# A minibinder against a YhbY-family RNA-binding protein

The binder covered a surface where a helix near the target's N terminus lay beside a set of strands. Isoleucines formed a hydrophobic centre, and lysines and arginines gave the rim a positive charge. The target was a YhbY-family RNA-binding protein from Amygdalobacter, or possibly one domain of it.

Target sequence: MTSKQRAFLIKLSHTLQANCQIGKAGLVEGNLQQLDAMLDKTELVKANVLPTFDTDLRDLANEIAKDIKAEVVIVIGRKIVFYRHSKELAKKGKALVLPR

Starting binder, 92 residues: SNKVMTLKEFKKLAKKMKKYPELSAMFAFYEIEYYGGGEVDFDDADAIAEALASGEMTTAQVRRILRDIRPQLPPEDQEVIDELLELVDEAD

Here is the predicted structure of the unmutated complex.
């Protein structure tokens, strides 16, 4: 992902609602399946890490991203933004068009 | 100290940040998320500066944003953070 592409995704994400909550239980398969499904539907997801989950959030973001084959866009405060290209959206002509 | 930064001071910061798209986008994200700033055109340094000045941001707030975004940036952009921190220190 180039600097222009990451900046574009950050710009898109700043008005997103954090519709995904991540807690310690959220590292189990079921919660990863929820995030996976949201990425297929929207390509860009803002998640909130619950305050009771005390961990290094950049490490957590990288671990989750590796598991679901997504990219970490930004980690600020307790929020993580993920990106993943969706073949389903691309078939419908609705996938995000990243700058070159 | 902790003073409200002027439009001229923000214009200096914005002109430097504009050259680094990830840095400027992260700065705006943090400002919007935590300080309730308005929407910002990341490709227009004057618009960024006016949005930041309208929020009456202080040197302490700007310094906090710069320090928090620094670790997520490529090494070249991290050096720019150090230069921006110097500009904030001069405004103080």
């Amino acid at each position: 992902m180039t600097s222009k592409q990451r900046a574009f995704l950050i710009k898109l994400s700043h008005t997103l609602q954090a519709n995904c909550q991540i807690g310690k239980a959220g590292l189990v398969e079921g919660n990863l399946q929820q995030l996976d499904a949201m990425l297929d539907k929207t390509e860009l997801v803002k998640a909130n890490v619950l305050p009771t989950f005390d961990t290094d959030l950049r490490d957590l973001a990288n671990e989750i991203a590796k598991d679901i084959k997504a990219e970490v866009v930004i980690v600020i405060g307790r929020k993580i933004v993920f990106y993943r290209h969706s073949k389903e959206l691309a078939k419908k002509g609705k996938a995000l068009v990243l700058p070159r | 100290s902790n003073k409200v930064m002027t439009l001229k001071e923000f214009k200096k910061l914005a002109k430097k940040m504009k050259k680094y798209p990830e840095l400027s986008a992260m700065f705006a994200f943090y400002e919007i998320e935590y300080y309730g700033g308005g929407e910002v055109d990341f490709d227009d340094a004057d618009a960024i500066a006016e949005a930041l000045a309208s929020g009456e941001m202080t040197t302490a707030q700007v310094r906090r944003i710069l320090r928090d975004i620094r670790p997520q940036l490529p090494p070249e952009d991290q050096e720019v953070i150090d230069e921006l921190l110097e500009l904030v220190d001069e405004a103080d």

The binder laid its second helix across this surface, supported by a loop and by its fourth helix. Each trial altered the best design so far, called the template. All structures and binding outcomes were computed, and none was measured.

## 1. Position 21

With asparagine in place of Pro21, predicted affinity fell sharply relative to the template. The proline, in helix 2, had only grazed the target's Ser3 and Ala7, and the variant could not be placed reliably on the target. Such light contacts did not explain the loss.

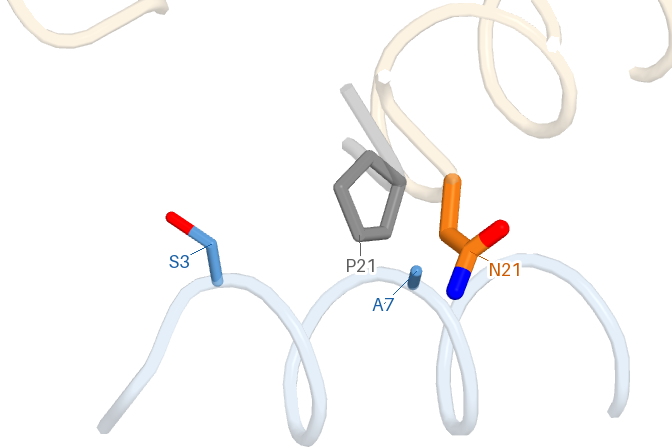
Asparagine in place of Pro21 near the target's Ser3 and Ala7, with the old side chain gray, the new one orange and target residues blue. Throughout, dashed lines are the polar contacts of just the one model drawn; the text counts only contacts that most of the models share.

## 2. Position 22

After aspartate was put in place of Glu22, predicted affinity was much lower. The glutamate, in helix 2, had lain against the target's Ser3 and Arg6, with a hydrogen bond to the first and a salt bridge to the second. No dependable binding pose emerged. Aspartate kept the charge but was one methylene shorter, which suggested that reach mattered.

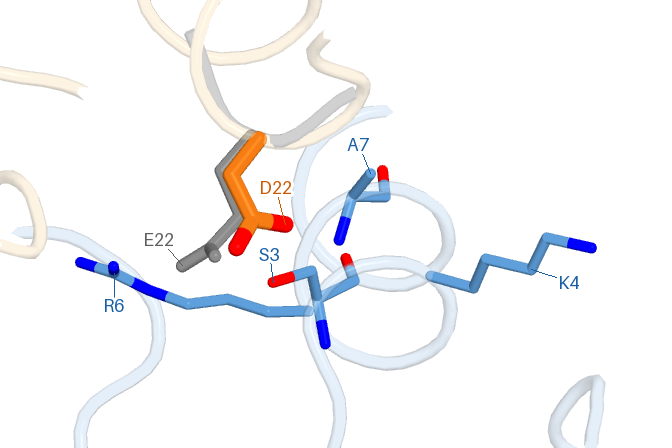
Aspartate in place of Glu22, laid onto the earlier pose beside the target's Ser3, Lys4, Arg6 and Ala7.

## 3. Positions 26 and 33

Glutamine in place of Met26, with aspartate in place of Glu33, left a far weaker predicted binder of uncertain placement. In helix 2, Met26 had rested on the target's Ile10 and Ile74, while Glu33 had formed salt bridges with its Lys46 and Lys79. A polar amide against hydrophobic residues and a shortened acid were both plausible liabilities, and this trial could not separate them.

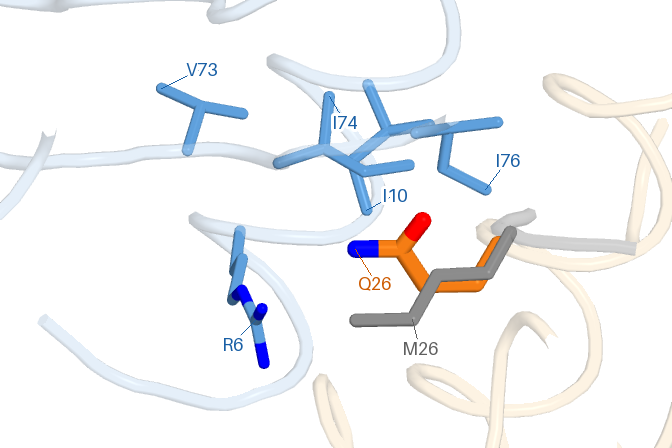
Glutamine in place of Met26, laid onto the earlier pose near the target's Arg6, Ile10, Val73, Ile74 and Ile76.

## 4. Position 71

With glutamine in place of Pro71, the complex showed impaired predicted binding. The proline, in helix 4, had leaned on the target's Arg58. Glutamine kept that contact and added a hydrogen bond, and the binder's Asp68 gained a salt bridge to the same arginine. However, the binder's Asp43 lost its salt bridge to the target's Lys11, so gains at one edge may have come at the expense of another.

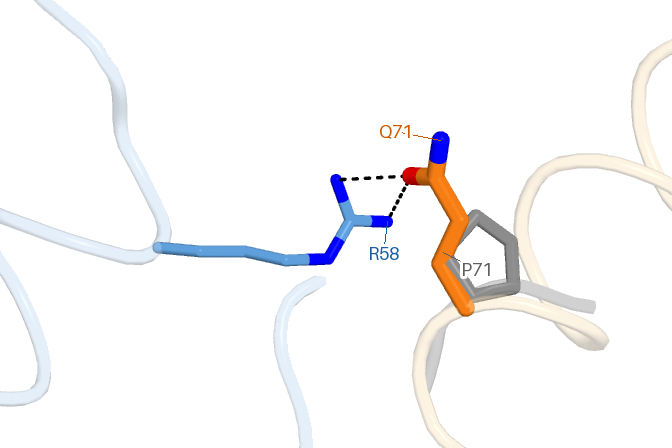
Glutamine in place of Pro71 beside the target's Arg58.

## 5. Position 33

The variant with lysine in place of Glu33 was predicted to be a severely impaired binder. The salt bridges to the target's Lys46 and Lys79 had depended on an acid, and no convincing pose was found without it. Repulsion among three lysines was the likely cause.

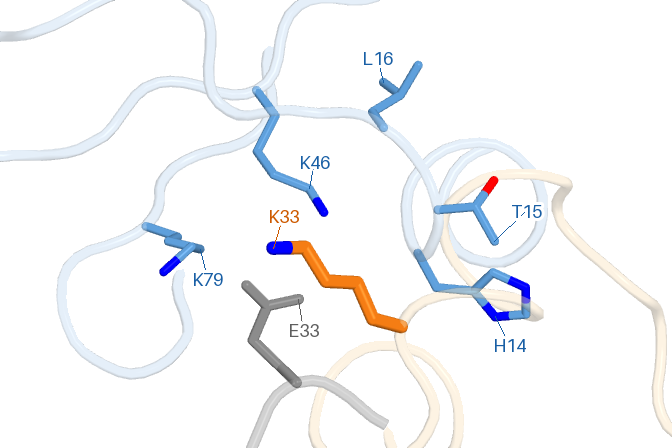
Lysine in place of Glu33, laid onto the earlier pose near the target's His14, Lys46 and Lys79.

## 6. Position 33

Aspartate in place of Glu33, this time alone, decreased the predicted affinity. The shorter acid still paired with the target's Lys79 but no longer with Lys46. The binder's Phe29 and Tyr34 also lost touch with the target's Ser13 and Gly77, respectively. The loss was milder than in trial 3, implying that glutamine at position 26 had done additional harm there.

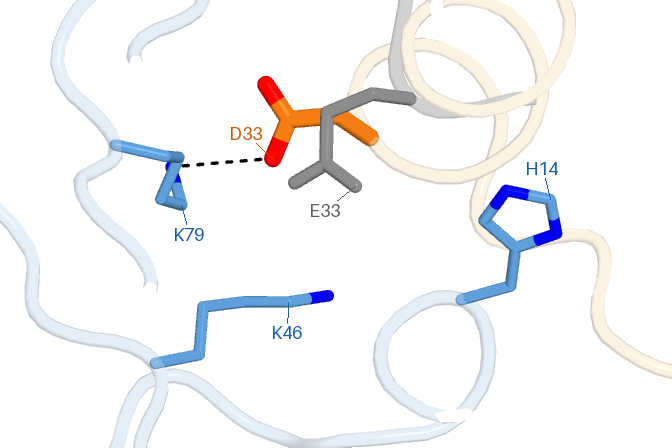
Aspartate in place of Glu33 with the target's His14, Lys46 and Lys79.

## 7. Positions 25 and 29

With glutamate in place of Ala25 and isoleucine in place of Phe29, computed affinity dropped steeply. Both sites lay in helix 2. Ala25 had fitted against the target's Ala7 and Ile10, and Phe29 had spanned its Ile10, Ser13, His14, Lys46, Ile74, Ile76 and Val81. The variant had no trustworthy pose. Crowding a charge into a small nonpolar site, removing the broad ring, or both could have been responsible.

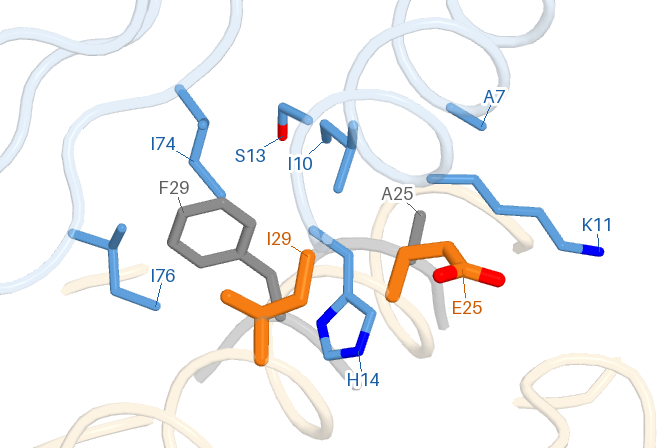
Glutamate in place of Ala25 and isoleucine in place of Phe29, near the target's Ala7, Ile10, His14, Ile74 and Ile76.

## 8. Position 34

After aspartate was put in place of Tyr34, modelled affinity was far lower. The tyrosine, in helix 2, had covered the target's Ile76 and Gly77, whereas aspartate made no lasting contact. The binder's Phe29 also left the target's Val81, and its Gln72 lost a backbone hydrogen bond to the target's Arg6. A small acid appeared unable to replace a ring over this nonpolar patch.

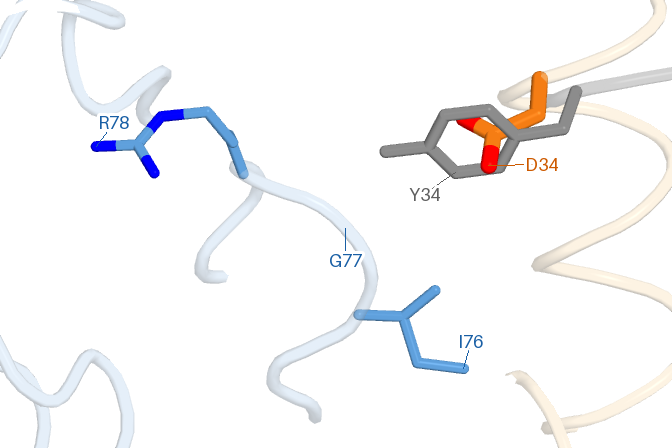
Aspartate in place of Tyr34 near the target's Ile76, Gly77 and Arg78.

## 9. Positions 22 and 42

Tyrosine in place of Glu22 and leucine in place of Phe42 yielded a much weaker binder in prediction. Tyr22 lay on the target's Ala7, giving up the glutamate's bonds to Ser3 and Arg6. In the binder's loop, Phe42 had touched the target's Lys11 and His14, but leucine reached only Lys11. Both sites lost partners, so neither could be blamed alone.

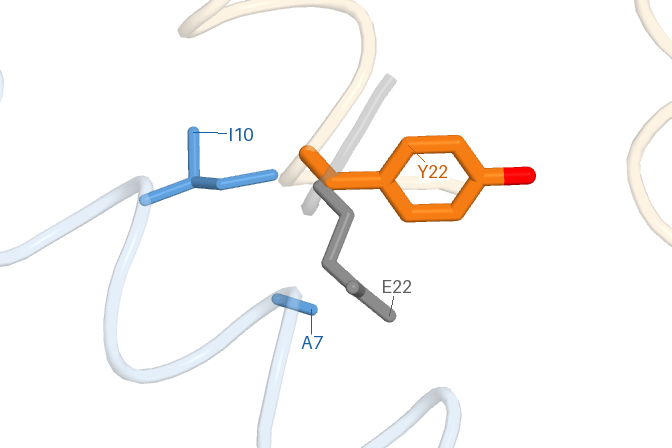
Tyrosine in place of Glu22 near the target's Ala7 and Ile10, with the old binder laid onto the new pose.

## 10. Position 72

With aspartate in place of Gln72, the complex showed greatly impaired predicted binding. The glutamine, in helix 4, had rested on the target's Val75 and hydrogen-bonded to its backbone, while its own backbone bonded to the target's Arg6. The variant's position could not be established. Aspartate was shorter and had no side-chain hydrogen-bond donor, which probably undid the link to the strand.

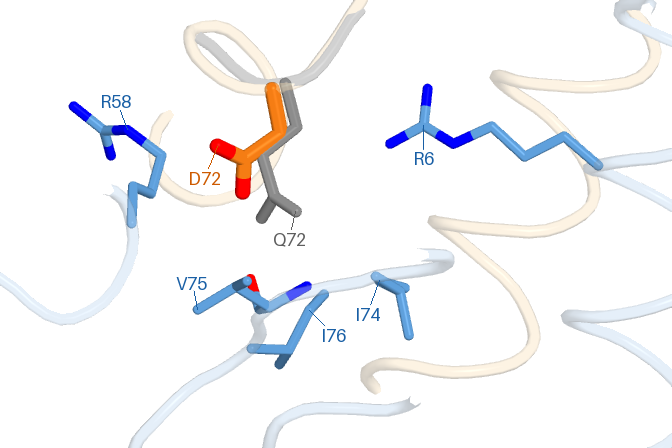
Aspartate in place of Gln72, laid onto the earlier pose near the target's Arg6, Arg58, Ile74, Val75 and Ile76.

## 11. Position 29

The variant with tyrosine in place of Phe29 was predicted to be an improved binder. The ring kept most of its packing, though not with the target's Val81, and gained a hydrogen bond to the target's Lys46. The binder's Glu33 gave up its bridge to that lysine and shifted its packing from the target's Lys79 to Ile76. The binder's Tyr30 and Tyr34 formed hydrogen bonds to the target backbone at Val75 and Gly77, respectively, the latter replacing a packing contact.

A hydroxyl on a nonpolar ring seemed well suited to the border between the hydrophobic centre and the charged rim. This variant became the template.

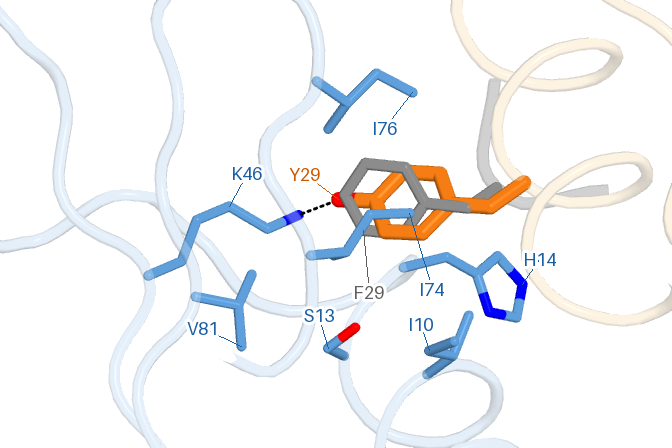
Tyrosine in place of Phe29 among the target's Ile10, Ser13, His14, Lys46, Ile74, Ile76 and Val81.

## 12. Position 21

Isoleucine in place of Pro21 greatly decreased the predicted affinity. As with asparagine, no reliable pose was obtained, although the proline had merely brushed the target's Ser3 and Ala7. Both replacements branched close to the backbone and might have disturbed the helix, but the contacts offered no explanation.

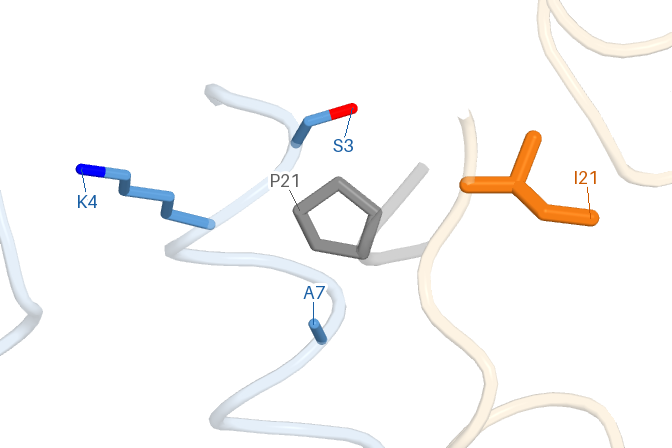
Isoleucine in place of Pro21, laid onto the earlier pose near the target's Ser3, Lys4 and Ala7.

## 13. Positions 25 and 73

With glutamate in place of Ala25 and alanine in place of Leu73, expected affinity fell far below the template's, and the pose was unresolved. Leu73, in a binder loop, had scarcely met the target's Arg6, whereas Ala25 had sat against its Ala7 and Ile10. The echo of trial 7 cast suspicion on Glu25, although it was never tested alone.

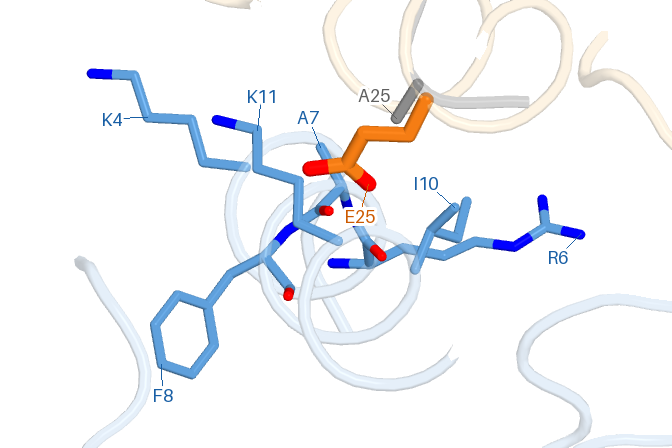
Glutamate in place of Ala25, laid onto the earlier pose near the target's Arg6, Ala7, Ile10 and Lys11.

## 14. Positions 31 and 45

With valine in place of Glu31 and proline in place of Ala45, predicted affinity was higher. Neither position, in helices 2 and 3 respectively, held a steady contact with the target before or after. The benefit was presumably indirect and could not be assigned to either substitution. Both entered the template.

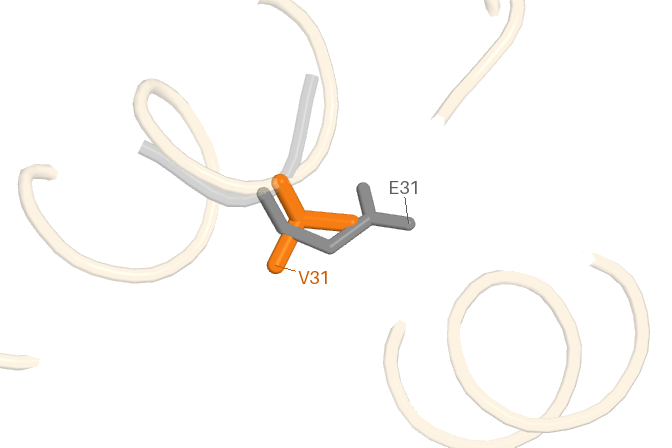
Valine in place of Glu31, with no target residue close enough to be drawn.

## 15. Position 72

Valine in place of Gln72 produced a far weaker predicted binder. The hydrogen bonds to the target's Arg6 and Val75 disappeared, and valine only skimmed its Arg58. The binder's Met26 also came away from the target's Ile10 and Ile74, and its Pro71 from Arg58. Together with trial 10, this suggested that the long amide helped seat the wider interface.

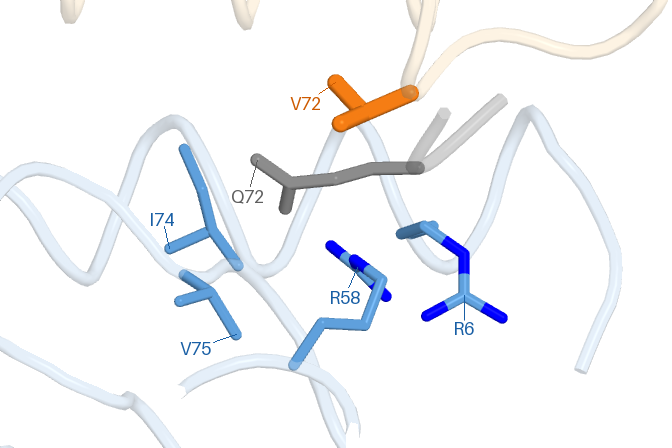
Valine in place of Gln72 near the target's Arg6, Arg58, Ile74 and Val75.

## 16. Position 52

With alanine in place of Leu52, the complex showed improved predicted binding. Neither residue at this helix 3 site engaged the target consistently, and the only change was that the binder's Tyr29 lost contact with the target's Ser13. The contacts therefore did not account for the gain. Ala52 was carried into the template.

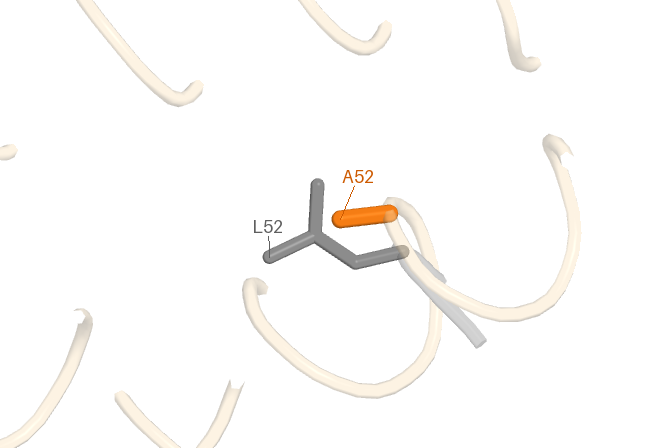
Alanine in place of Leu52, with no target residue near enough to appear.

## 17. Positions 26 and 42

The variant with phenylalanine in place of Met26 and glutamine in place of Phe42 was predicted to be an impaired binder. Phe26 kept the target's Ile10 and Ile74 and added Arg6. Gln42 still lay on the target's Lys11 and hydrogen-bonded to its backbone and to His14. The binder's Tyr29 regained the target's Ser13, but its Glu33 lost both the Ile76 contact and the Lys79 salt bridge. Those losses may have outweighed the gains, though neither substitution was isolated.

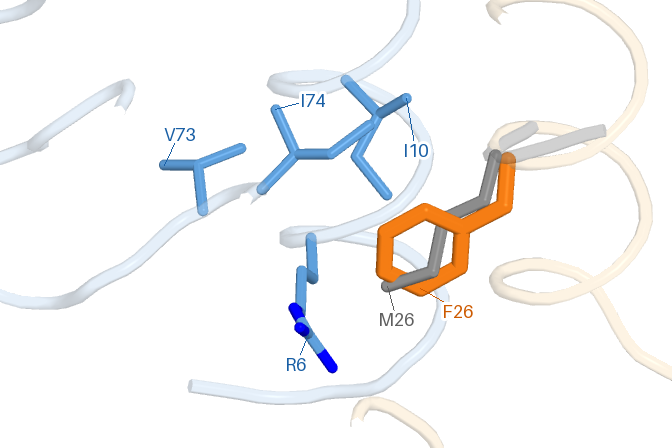
Phenylalanine in place of Met26 near the target's Arg6, Ile10, Val73 and Ile74.

## 18. Position 21

Glutamine in place of Pro21 left the predicted affinity essentially unaltered. It rested on the target's Lys4, where proline had lightly touched Ser3 and Ala7. Proline was thus not indispensable, and glutamine, branching farther from the backbone, perhaps fitted the helix better than asparagine or isoleucine. The template kept Pro21.

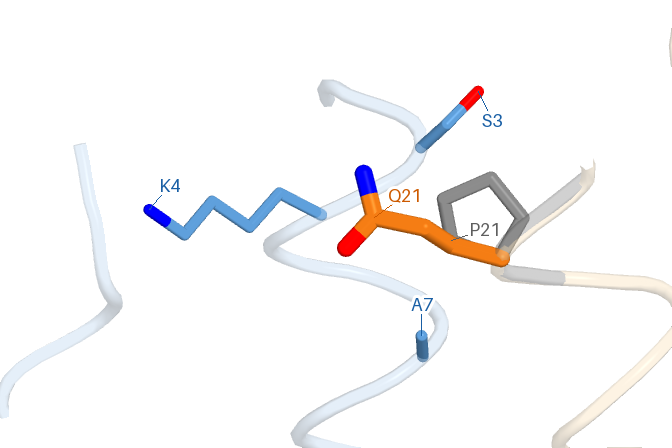
Glutamine in place of Pro21 near the target's Ser3, Lys4 and Ala7.

## What the target wanted from a binder

The best design was that of trial 16, which differed from the start by Tyr29, Val31, Pro45 and Ala52. It had a confidently modelled interface and was predicted to bind far better than the starting design.

Final binder: SNKVMTLKEFKKLAKKMKKYPELSAMFAYYVIEYYGGGEVDFDDPDAIAEAAASGEMTTAQVRRILRDIRPQLPPEDQEVIDELLELVDEAD

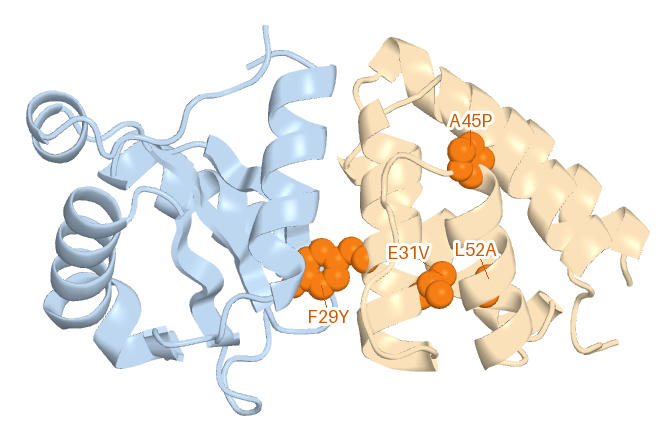
The final complex, with the target pale blue, the binder pale orange and the side chains that differ from the start as orange spheres.

The predictions favored nonpolar cover from helix 2 over the target's centre: a small Ala25 against Ala7 and Ile10, Met26 against Ile10 and Ile74, and the rings of Tyr30 and Tyr34 over Ile76. At position 29 they preferred tyrosine, which covered the isoleucines while bonding to the target's Lys46.

At the rim they favored long polar side chains, with Glu22 reaching the target's Ser3 and Arg6, Glu33 its Lys79, and Gln72 its Val75 backbone. The binder's Ile32, Phe42 and Asp43 held the edge at the target's His14 and Lys11, and its Pro71 rested on Arg58.

The predictions argued against shortening either glutamate, reversing the charge at position 33, putting aspartate at 34, replacing Gln72 with a short residue, or placing asparagine or isoleucine at 21. Evidence against a charge at 25 or a polar residue at 26 came only from paired substitutions. Extra hydrogen bonds did not ensure better predicted binding when contacts were lost elsewhere, and some gains arose away from the interface altogether.